# Antibody replacements at the interface with an ArsR family regulator

The target was an ArsR family DNA-binding transcriptional regulator from Bacteroidota.

Target sequence: MQAKINNFSREQQTLSQFAKLISHPARIAIVQLLAEKKTCISGDISKEIPQLNRVTISQHLQELKNFGLIKGEIEGVKVNYCIDNEKLIEYQTLFHSFFKQIISNIQNHCC

Starting antibody Fv, with the heavy (HC) and light (LC) chains each numbered sequentially: VH: QVQLVESGGGVVQPGRSLRLSCASSGFTFSKYSMHWVRQPPGKGLEWVAFISDDGSLKYYSDSVKGRFTISRDNSKNTVYLQMNSLRAEDTALYYCARLDRRGGLPGGLAYWGQGTLVTVSS VL: EIVLTQSPSSLSASVQDRVTITCRASQVINNYLAWFQQKPGKAPKLLIYAASRLQSGVPSRFRGSGSGTDFTLTISSLQPEDFATYYCQQSYLILFTFGGGTKVDIK

A model of the two together, with the target as the first chain:
Amino acid sequence: MQAKINNFSREQQTLSQFAKLISHPARIAIVQLLAEKKTCISGDISKEIPQLNRVTISQHLQELKNFGLIKGEIEGVKVNYCIDNEKLIEYQTLFHSFFKQIISNIQNHCC
Amino acid sequence: QVQLVESGGGVVQPGRSLRLSCASSGFTFSKYSMHWVRQPPGKGLEWVAFISDDGSLKYYSDSVKGRFTISRDNSKNTVYLQMNSLRAEDTALYYCARLDRRGGLPGGLAYWGQGTLVTVSS
Amino acid sequence: EIVLTQSPSSLSASVQDRVTITCRASQVINNYLAWFQQKPGKAPKLLIYAASRLQSGVPSRFRGSGSGTDFTLTISSLQPEDFATYYCQQSYLILFTFGGGTKVDIK
Repeated sequence: MQAKINNFSREQQTLSQFAKLISHPARIAIVQLLAEKKTCISGDISKEIPQLNRVTISQHLQELKNFGLIKGEIEGVKVNYCIDNEKLIEYQTLFHSFFKQIISNIQNHCC
Repeated sequence: QVQLVESGGGVVQPGRSLRLSCASSGFTFSKYSMHWVRQPPGKGLEWVAFISDDGSLKYYSDSVKGRFTISRDNSKNTVYLQMNSLRAEDTALYYCARLDRRGGLPGGLAYWGQGTLVTVSS
Repeated sequence: EIVLTQSPSSLSASVQDRVTITCRASQVINNYLAWFQQKPGKAPKLLIYAASRLQSGVPSRFRGSGSGTDFTLTISSLQPEDFATYYCQQSYLILFTFGGGTKVDIK
């Protein structure tokens, strides 16, 4: 599957990878929660998302961190997670440009 | 101490090309996105281009899209602006700039070079 | 494109005056607004980021306020070294835009 992705433009690959990252509602919920709280720990987040157990939330946090959308810092035995605001705005711009291009190019003679 | 030094400006005729460089030091270059901003003589600031830290994302102002290409070489701590099909309105002082890294807050463009002058005239 | 409209385009003021410069965005940009000072022959200097946060090393007489679409830079007591042109800039999208600038002349 990775080789087929590399046959597309860098922009298409990046868009696809971000869409995959946010395709899980739990990861959407975590990002929204981190935006509200500014500083969170894994245990505190699990109370805010009671639909998921602590292990599953930890896995989602690691996916978000590995992608680079959030950052983690160790504070004693806890990890504090924060939104990487610069990365978030980079991806906001990517989606903005994508939809603007699509909407601008629509030919409305069919369908 | 963060330093950004632009080079490669000069006087060229319309339709020709130039390549600008911005050499950086005093920070881990590969962890930062980079910007080009220009200022025509006696006029205001105009953002030109962006490249992400790993080069995976590039954005351009509409005024240069299709003519300018931003790139970077993280092994040389350098960002480039390839300017093709130059026009008189591209005449400006070209700065490279870097955001301050803030994590949870929108940072600002805190670091600028001195600029390199590009003059496009017949 | 997010358009930033600055006003006034120029002003003259005396030392110790309170100076107010406005910036209006063509759409909501939350707090993704920065203010810069530029003196002739020099690169822009960041004064304010995130609409209201003072950059390190900037005098406290500079204050940014506003959110959404309407923003203000205030200099509470103008000093001789504040003669410059001031720009607002949005970072809500990486497609950054700047206001047209406000030239402040000291009488």

All structures and binding effects described here were predicted by computation, and none was measured.

## The heavy-chain loops and target I83 to K87

The first design carried HC G104Q in CDR-H3, and predicted affinity rose. Glycine had only grazed target I83 and N85, whereas glutamine lay against target C82 and I83 and hydrogen-bonded to the I83 backbone. Its amide probably suited the exposed backbone of that strand. LC L93 also gained contact with target T93. This design became the baseline, the best so far and the parent for further replacements.

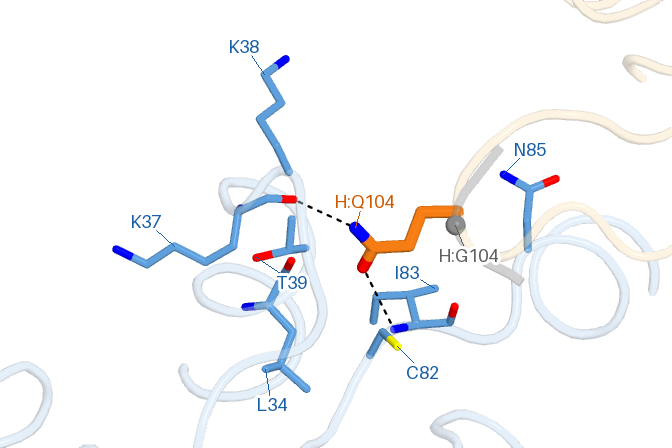
HC G104Q, with the old residue in gray, the new one in orange and target residues, including C82, I83 and N85, in blue. Dashes in these pictures mark polar contacts in a single prediction; a bond that most other predictions lack is treated as absent in the text.

HC D53W, in CDR-H2, ranked far worse than the baseline. Aspartate had formed a salt bridge with target K87, while tryptophan merely rested against that lysine. The added surface was apparently a poor trade for a complementary charge, and HC D53 stayed.

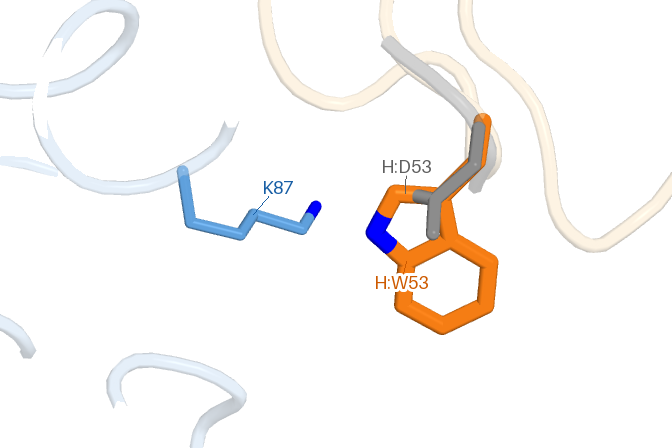
HC D53W beside target K87.

With HC R101W + HC P106L in CDR-H3, computed binding went down sharply. In the baseline, the arginine sat near the like charge of target K71 but formed salt bridges with target D84 and E86, and the proline brushed target N85. The variant could not be placed reliably on the target, so no new contacts were available to explain the loss. Both replacements were dropped.

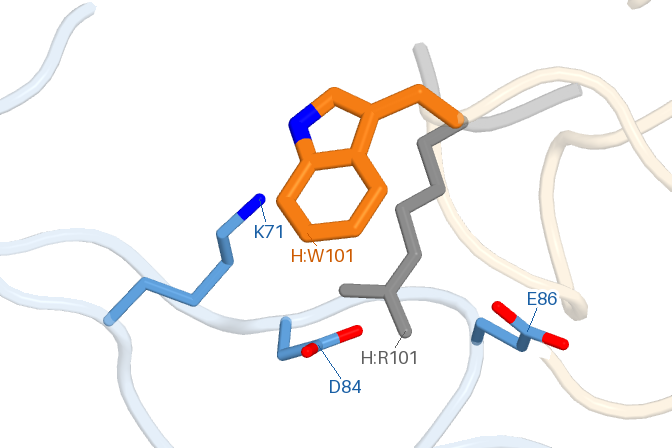
HC R101W, laid onto the earlier design's pose, with target K71, D84 and E86.

HC Y32R + HC S101 in place of R101, written HC Y32R + HC R101S, was expected to enhance affinity. In CDR-H1, a tyrosine with no lasting target contact became an arginine that formed a salt bridge with target E86. Serine at HC 101 gave up the bridges to target D84 and E86 and only skimmed target K71. The pair may have kept a positive charge beside E86 while easing repulsion from K71, though neither replacement was tested alone. Both entered the baseline.

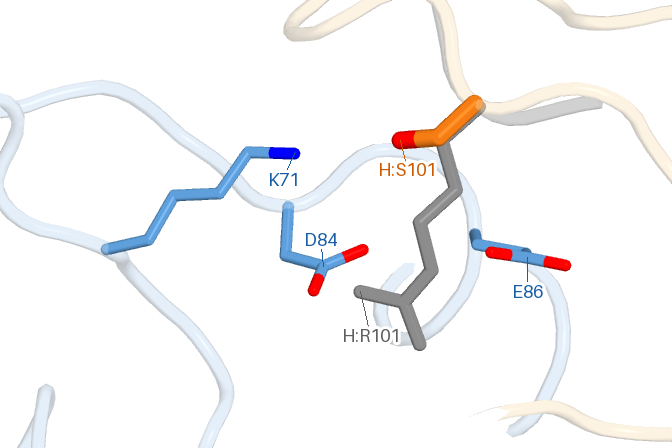
HC R101S near target K71, D84 and E86.

## CDR-L3 and the heavy-chain loops along the target helix

Predicted affinity held about level with HC L105E + LC L93F. Glutamate at HC 105, like leucine, made only a glancing contact with target N85. In CDR-L3, phenylalanine covered the same helical patch as leucine had, target Q92, T93 and H96, while LC Y92 lost its packing against target Q92. Neither new side chain found a new partner, and the baseline stood.

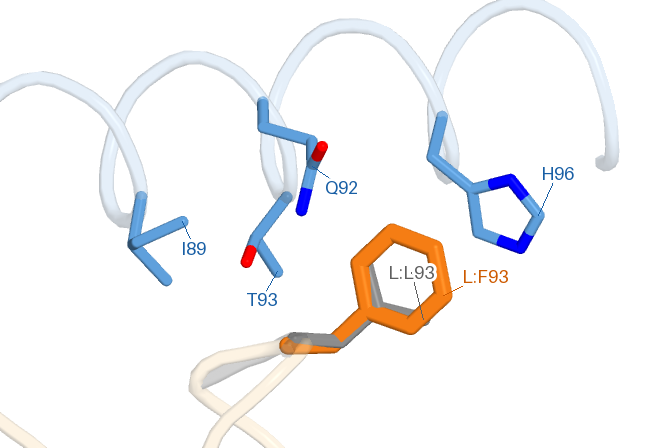
LC L93F with target I89, Q92, T93 and H96.

HC S52F, in CDR-H2, made predicted affinity fall steeply. Serine had sat at the edge of target K87 and E90, and phenylalanine pressed against E90. Around it, HC S56 lost a backbone hydrogen bond to target T14, and HC L57 lost contact with target E90 and Y91. New contacts from HC S33 to target E90 and from HC L57 to target E11 did not compensate. The ring probably crowded the loop out of its seat, and serine was retained.

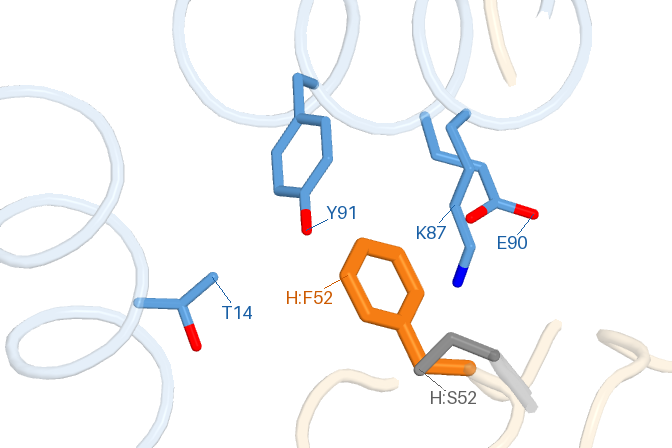
HC S52F among target T14, K87, E90 and Y91.

The design with HC R32Y + HC S33G + HC Q104G + LC L95P ranked worse and was set aside. The CDR-H1 replacements removed a salt bridge and a hydrogen bond to target E86. Glycine at HC 104 kept a backbone hydrogen bond to target N85 but lost the hold on target C82 and I83. Proline at LC 95 lost leucine's faint contact with target T93 and S97, and HC S56, HC Y59 and LC I94 also shed contacts. The damage could not be assigned to any single replacement.

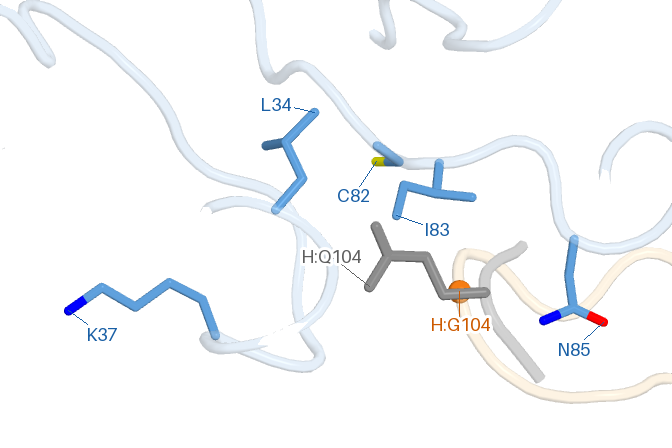
HC Q104G with target residues including C82, I83 and N85.

On its own, LC L93F left computed binding essentially unchanged. Leucine and phenylalanine both lay across target Q92, T93 and H96, suggesting that this patch accepted either hydrophobic side chain without rewarding the larger one. The baseline kept leucine.

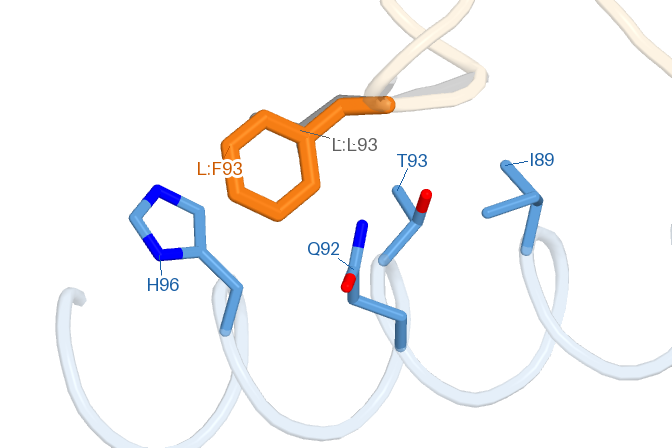
LC L93F alongside target Q92, T93 and H96.

HC R32I + HC S52Y + HC L99I + LC S91A was expected to reduce affinity greatly and was not kept. Previously, HC R32 had paired with target E86, HC L99 had leaned on the same glutamate, and the two serines had made only marginal contacts. No trustworthy arrangement of the new complex emerged. Another aromatic ring at HC 52 was a plausible cause, given HC S52F, but the lost charge or the other replacements could also have mattered.

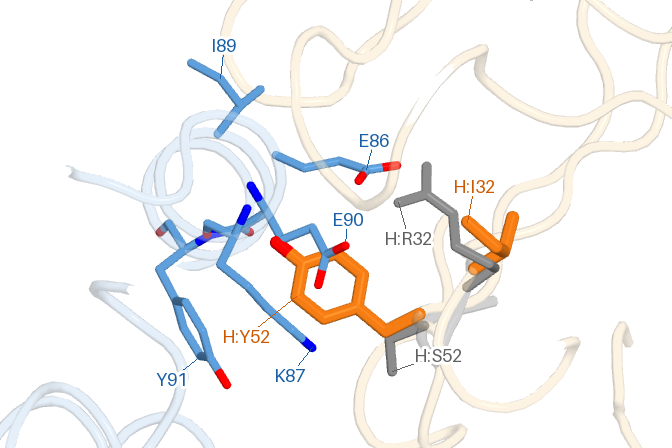
HC S52Y + HC R32I, superimposed on the earlier design's pose, with target E86, K87, I89, E90 and Y91.

## The CDR-H3 tip and the surrounding contacts

Computed binding went down with HC L57I + HC Y59S + HC Q104H + HC L105R, so the baseline remained. Isoleucine at HC 57 preserved the contacts with target T14, E90, Y91 and L94, and HC 105 stayed peripheral. Serine at HC 59, however, lost the tyrosine's packing against target T93 and L94 and its hydrogen bonds to the helix backbone. Histidine at HC 104 turned toward target K38 and T39, keeping a backbone link to target I83, and LC Y92 lost its packing against target Q92. The missing tyrosine was a likely contributor, though it was not isolated.

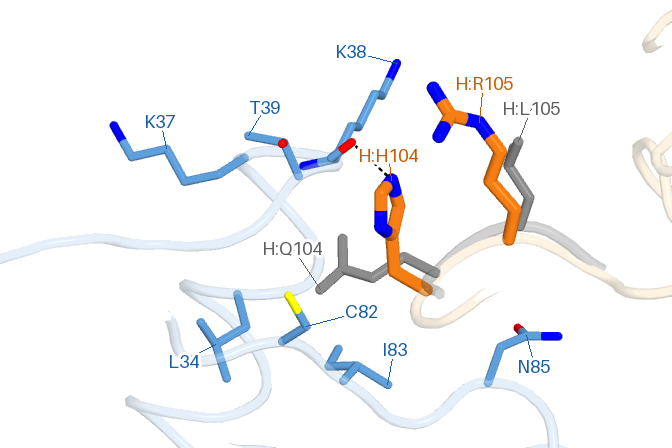
HC Q104H + HC L105R with target residues including K38, T39, I83 and N85.

For HC G55K + HC S101I + LC Y32Q + LC I94Y, predicted affinity fell. Both HC positions lost their faint contacts, with target R10 and K71 respectively. In CDR-L1, tyrosine had hydrogen-bonded to target N85 and rested on N85 and I89, whereas glutamine scarcely reached I89. Tyrosine at LC 94 added target E86 to the isoleucine's contacts and LC L95 settled against target T93, but HC Q104 lost its bond to the target I83 backbone. The losses seemingly outweighed the extra packing, and nothing was carried forward.

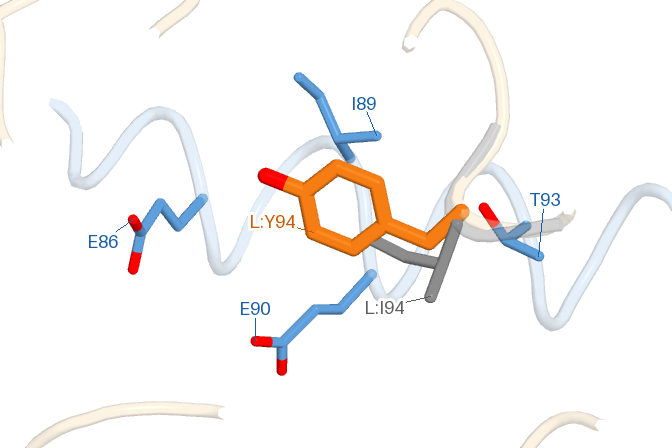
LC I94Y facing target E86, I89, E90 and T93.

LC S91G, in CDR-L3, ranked about level with the baseline and was not adopted. Serine and glycine alike hardly met target I89. Elsewhere, HC S101 gained a hydrogen bond to target E86 and LC L95 gained packing against target T93, without evident benefit.

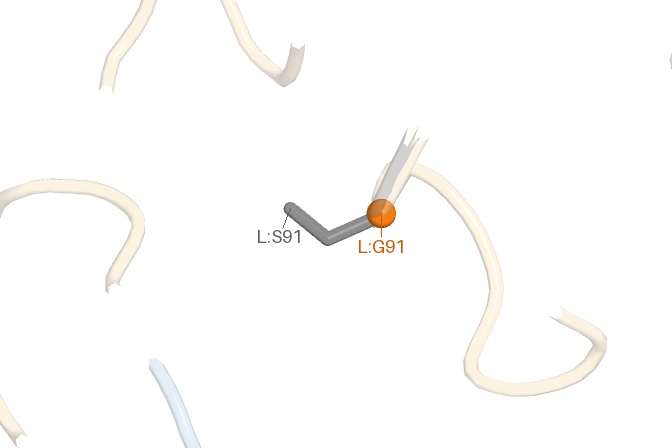
LC S91G, with no target residue near enough to draw.

HC L105D made little difference to predicted affinity. Aspartate stayed on the fringe of target N85, as leucine had. A position so lightly engaged probably had little to gain or lose from an acidic side chain, and leucine remained.

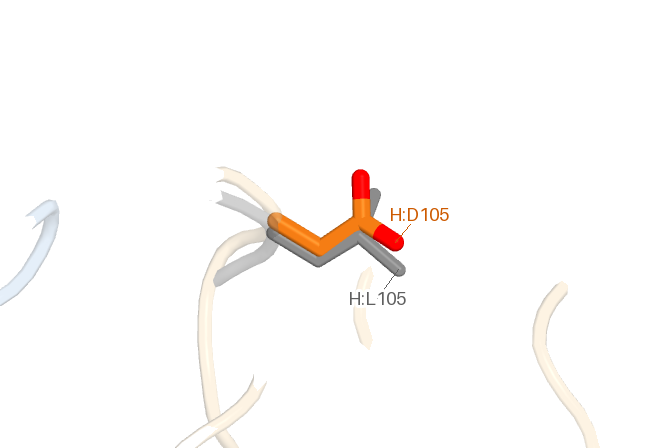
HC L105D, with no target residue within drawing range.

The CDR-H3 pair HC L105N + HC P106S ranked worse and was discarded. Both positions still only brushed target N85. However, HC Q104 lost its hydrogen bond to the target I83 backbone and LC Y32 lost its packing against target N85, although LC L95 gained some against target T93. Because proline restricts backbone motion, its removal may have loosened the loop, but the asparagine could have contributed too.

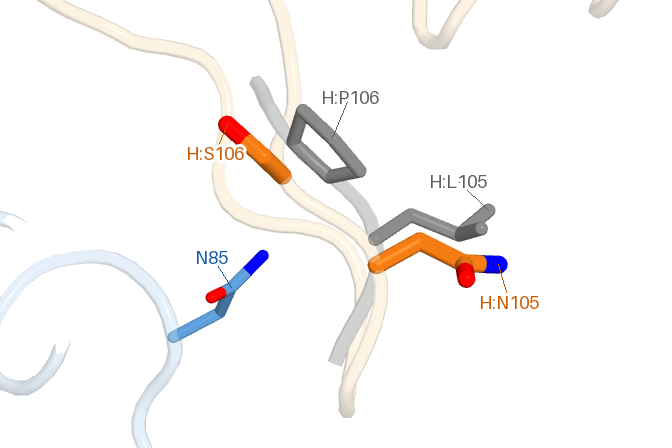
HC L105N + HC P106S near target N85.

With HC S56L + HC Q104W, computed binding stayed about where it was. Leucine at HC 56 exchanged a backbone hydrogen bond to target T14 for light contact with target R10, T14 and Q17. Tryptophan left target C82, I83 and N85 to lie against target K38 and T39, hydrogen-bonding to the K38 backbone. That alternative site may have offset what was lost. The baseline did not change.

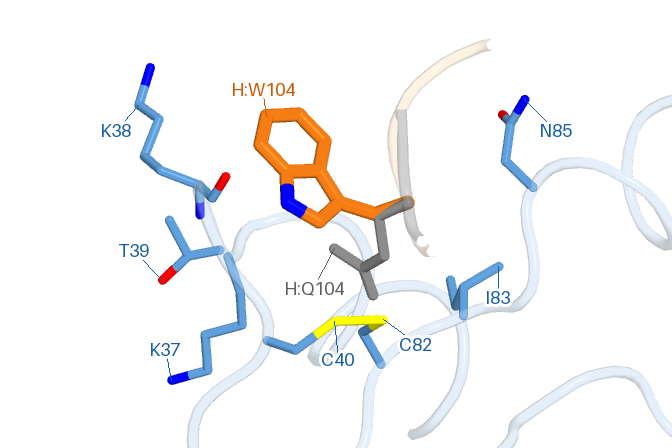
HC Q104W with target residues including K38, T39, C82 and I83.

## The contacts around target N85, E86 and E90

Predicted affinity rose with HC S33G + HC F50H + HC L99Y + LC L93F. Histidine at HC 50, in CDR-H2, kept phenylalanine's contact with target E90, added a hydrogen bond to it and reached target E86. Tyrosine at HC 99, in CDR-H3, kept leucine's contact with E86 while hydrogen-bonding to target N85 and meeting target I89. Glycine at HC 33 bonded to E86 through its backbone, in place of the serine's bond, and LC F93 covered the same patch as before.

Nearby, new hydrogen bonds joined HC H35 to target E86, HC G103 to target K71 and HC Q104 to the target L34 backbone. HC R32 lost its salt bridge, and HC Y59 let go of target L94. Polar rings plausibly suited this acidic stretch of helix better than purely hydrophobic groups did, but only LC L93F had been tested alone, with no clear effect. All four replacements entered the baseline.

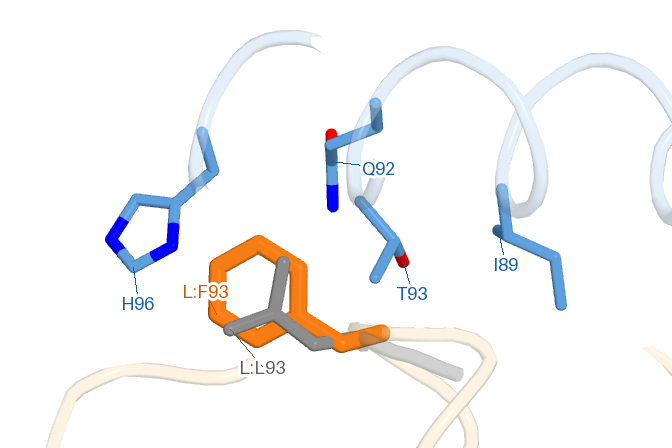
LC L93F next to target I89, Q92, T93 and H96.

HC Y99R + LC F96L ranked about the same as that new baseline and was not retained. Arginine kept the hydrogen bond to target N85 and the contact with target E86, but both replaced positions lost touch with target I89, and HC H35 lost its bond to E86. A new hydrogen bond from HC S101 to target K71 and renewed LC Y32 packing against N85 may have balanced this.

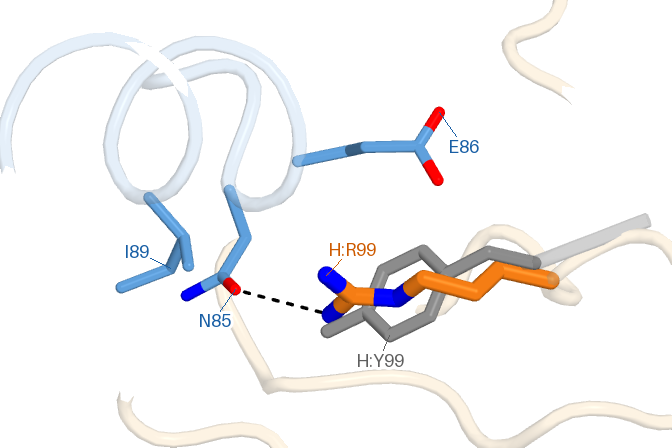
HC Y99R with target N85, E86 and I89.

## The whole interface

The best design overall carried HC Y32R + HC S33G + HC F50H + HC L99Y + HC R101S + HC G104Q + LC L93F. It ranked far better than the starting antibody, and its interface was predicted with confidence.

Final sequence: VH: QVQLVESGGGVVQPGRSLRLSCASSGFTFSKRGMHWVRQPPGKGLEWVAHISDDGSLKYYSDSVKGRFTISRDNSKNTVYLQMNSLRAEDTALYYCARYDSRGQLPGGLAYWGQGTLVTVSS VL: EIVLTQSPSSLSASVQDRVTITCRASQVINNYLAWFQQKPGKAPKLLIYAASRLQSGVPSRFRGSGSGTDFTLTISSLQPEDFATYYCQQSYFILFTFGGGTKVDIK

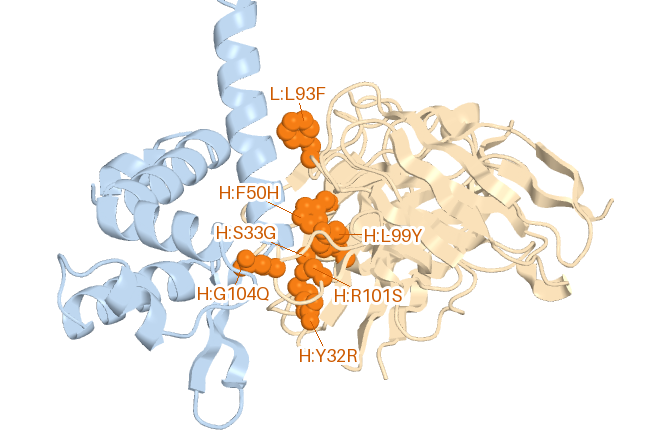
The final complex, with the target in pale blue, the antibody in pale orange and side chains that differ from the start as orange spheres.

The predictions favored a binder that met the target helix from N85 to H96 with both polar partners and hydrophobic packing. That meant an acid at HC 53 for target K87, and hydrogen-bonding groups around target N85, E86 and E90, supplied by HC H35, HC H50, HC Y99 and the HC G33 backbone. Tyrosines at HC 59 and LC 32 combined packing with hydrogen bonds, while HC L57, LC I94, LC F96 and either leucine or phenylalanine at LC 93 provided hydrophobic cover. Beside the helix, glutamine at HC 104 engaged the target strand at C82 and I83, and it was the only replacement to improve the ranking alone.

The predictions most clearly disfavored an aromatic ring in place of the small HC S52, and tryptophan in place of HC D53. Designs that removed HC P106, HC Y59 or LC Y32 also ranked worse, though always with other replacements present. Acidic residues at HC 105 and glycine at LC 91, both at the margin of the interface, offered no predicted gain.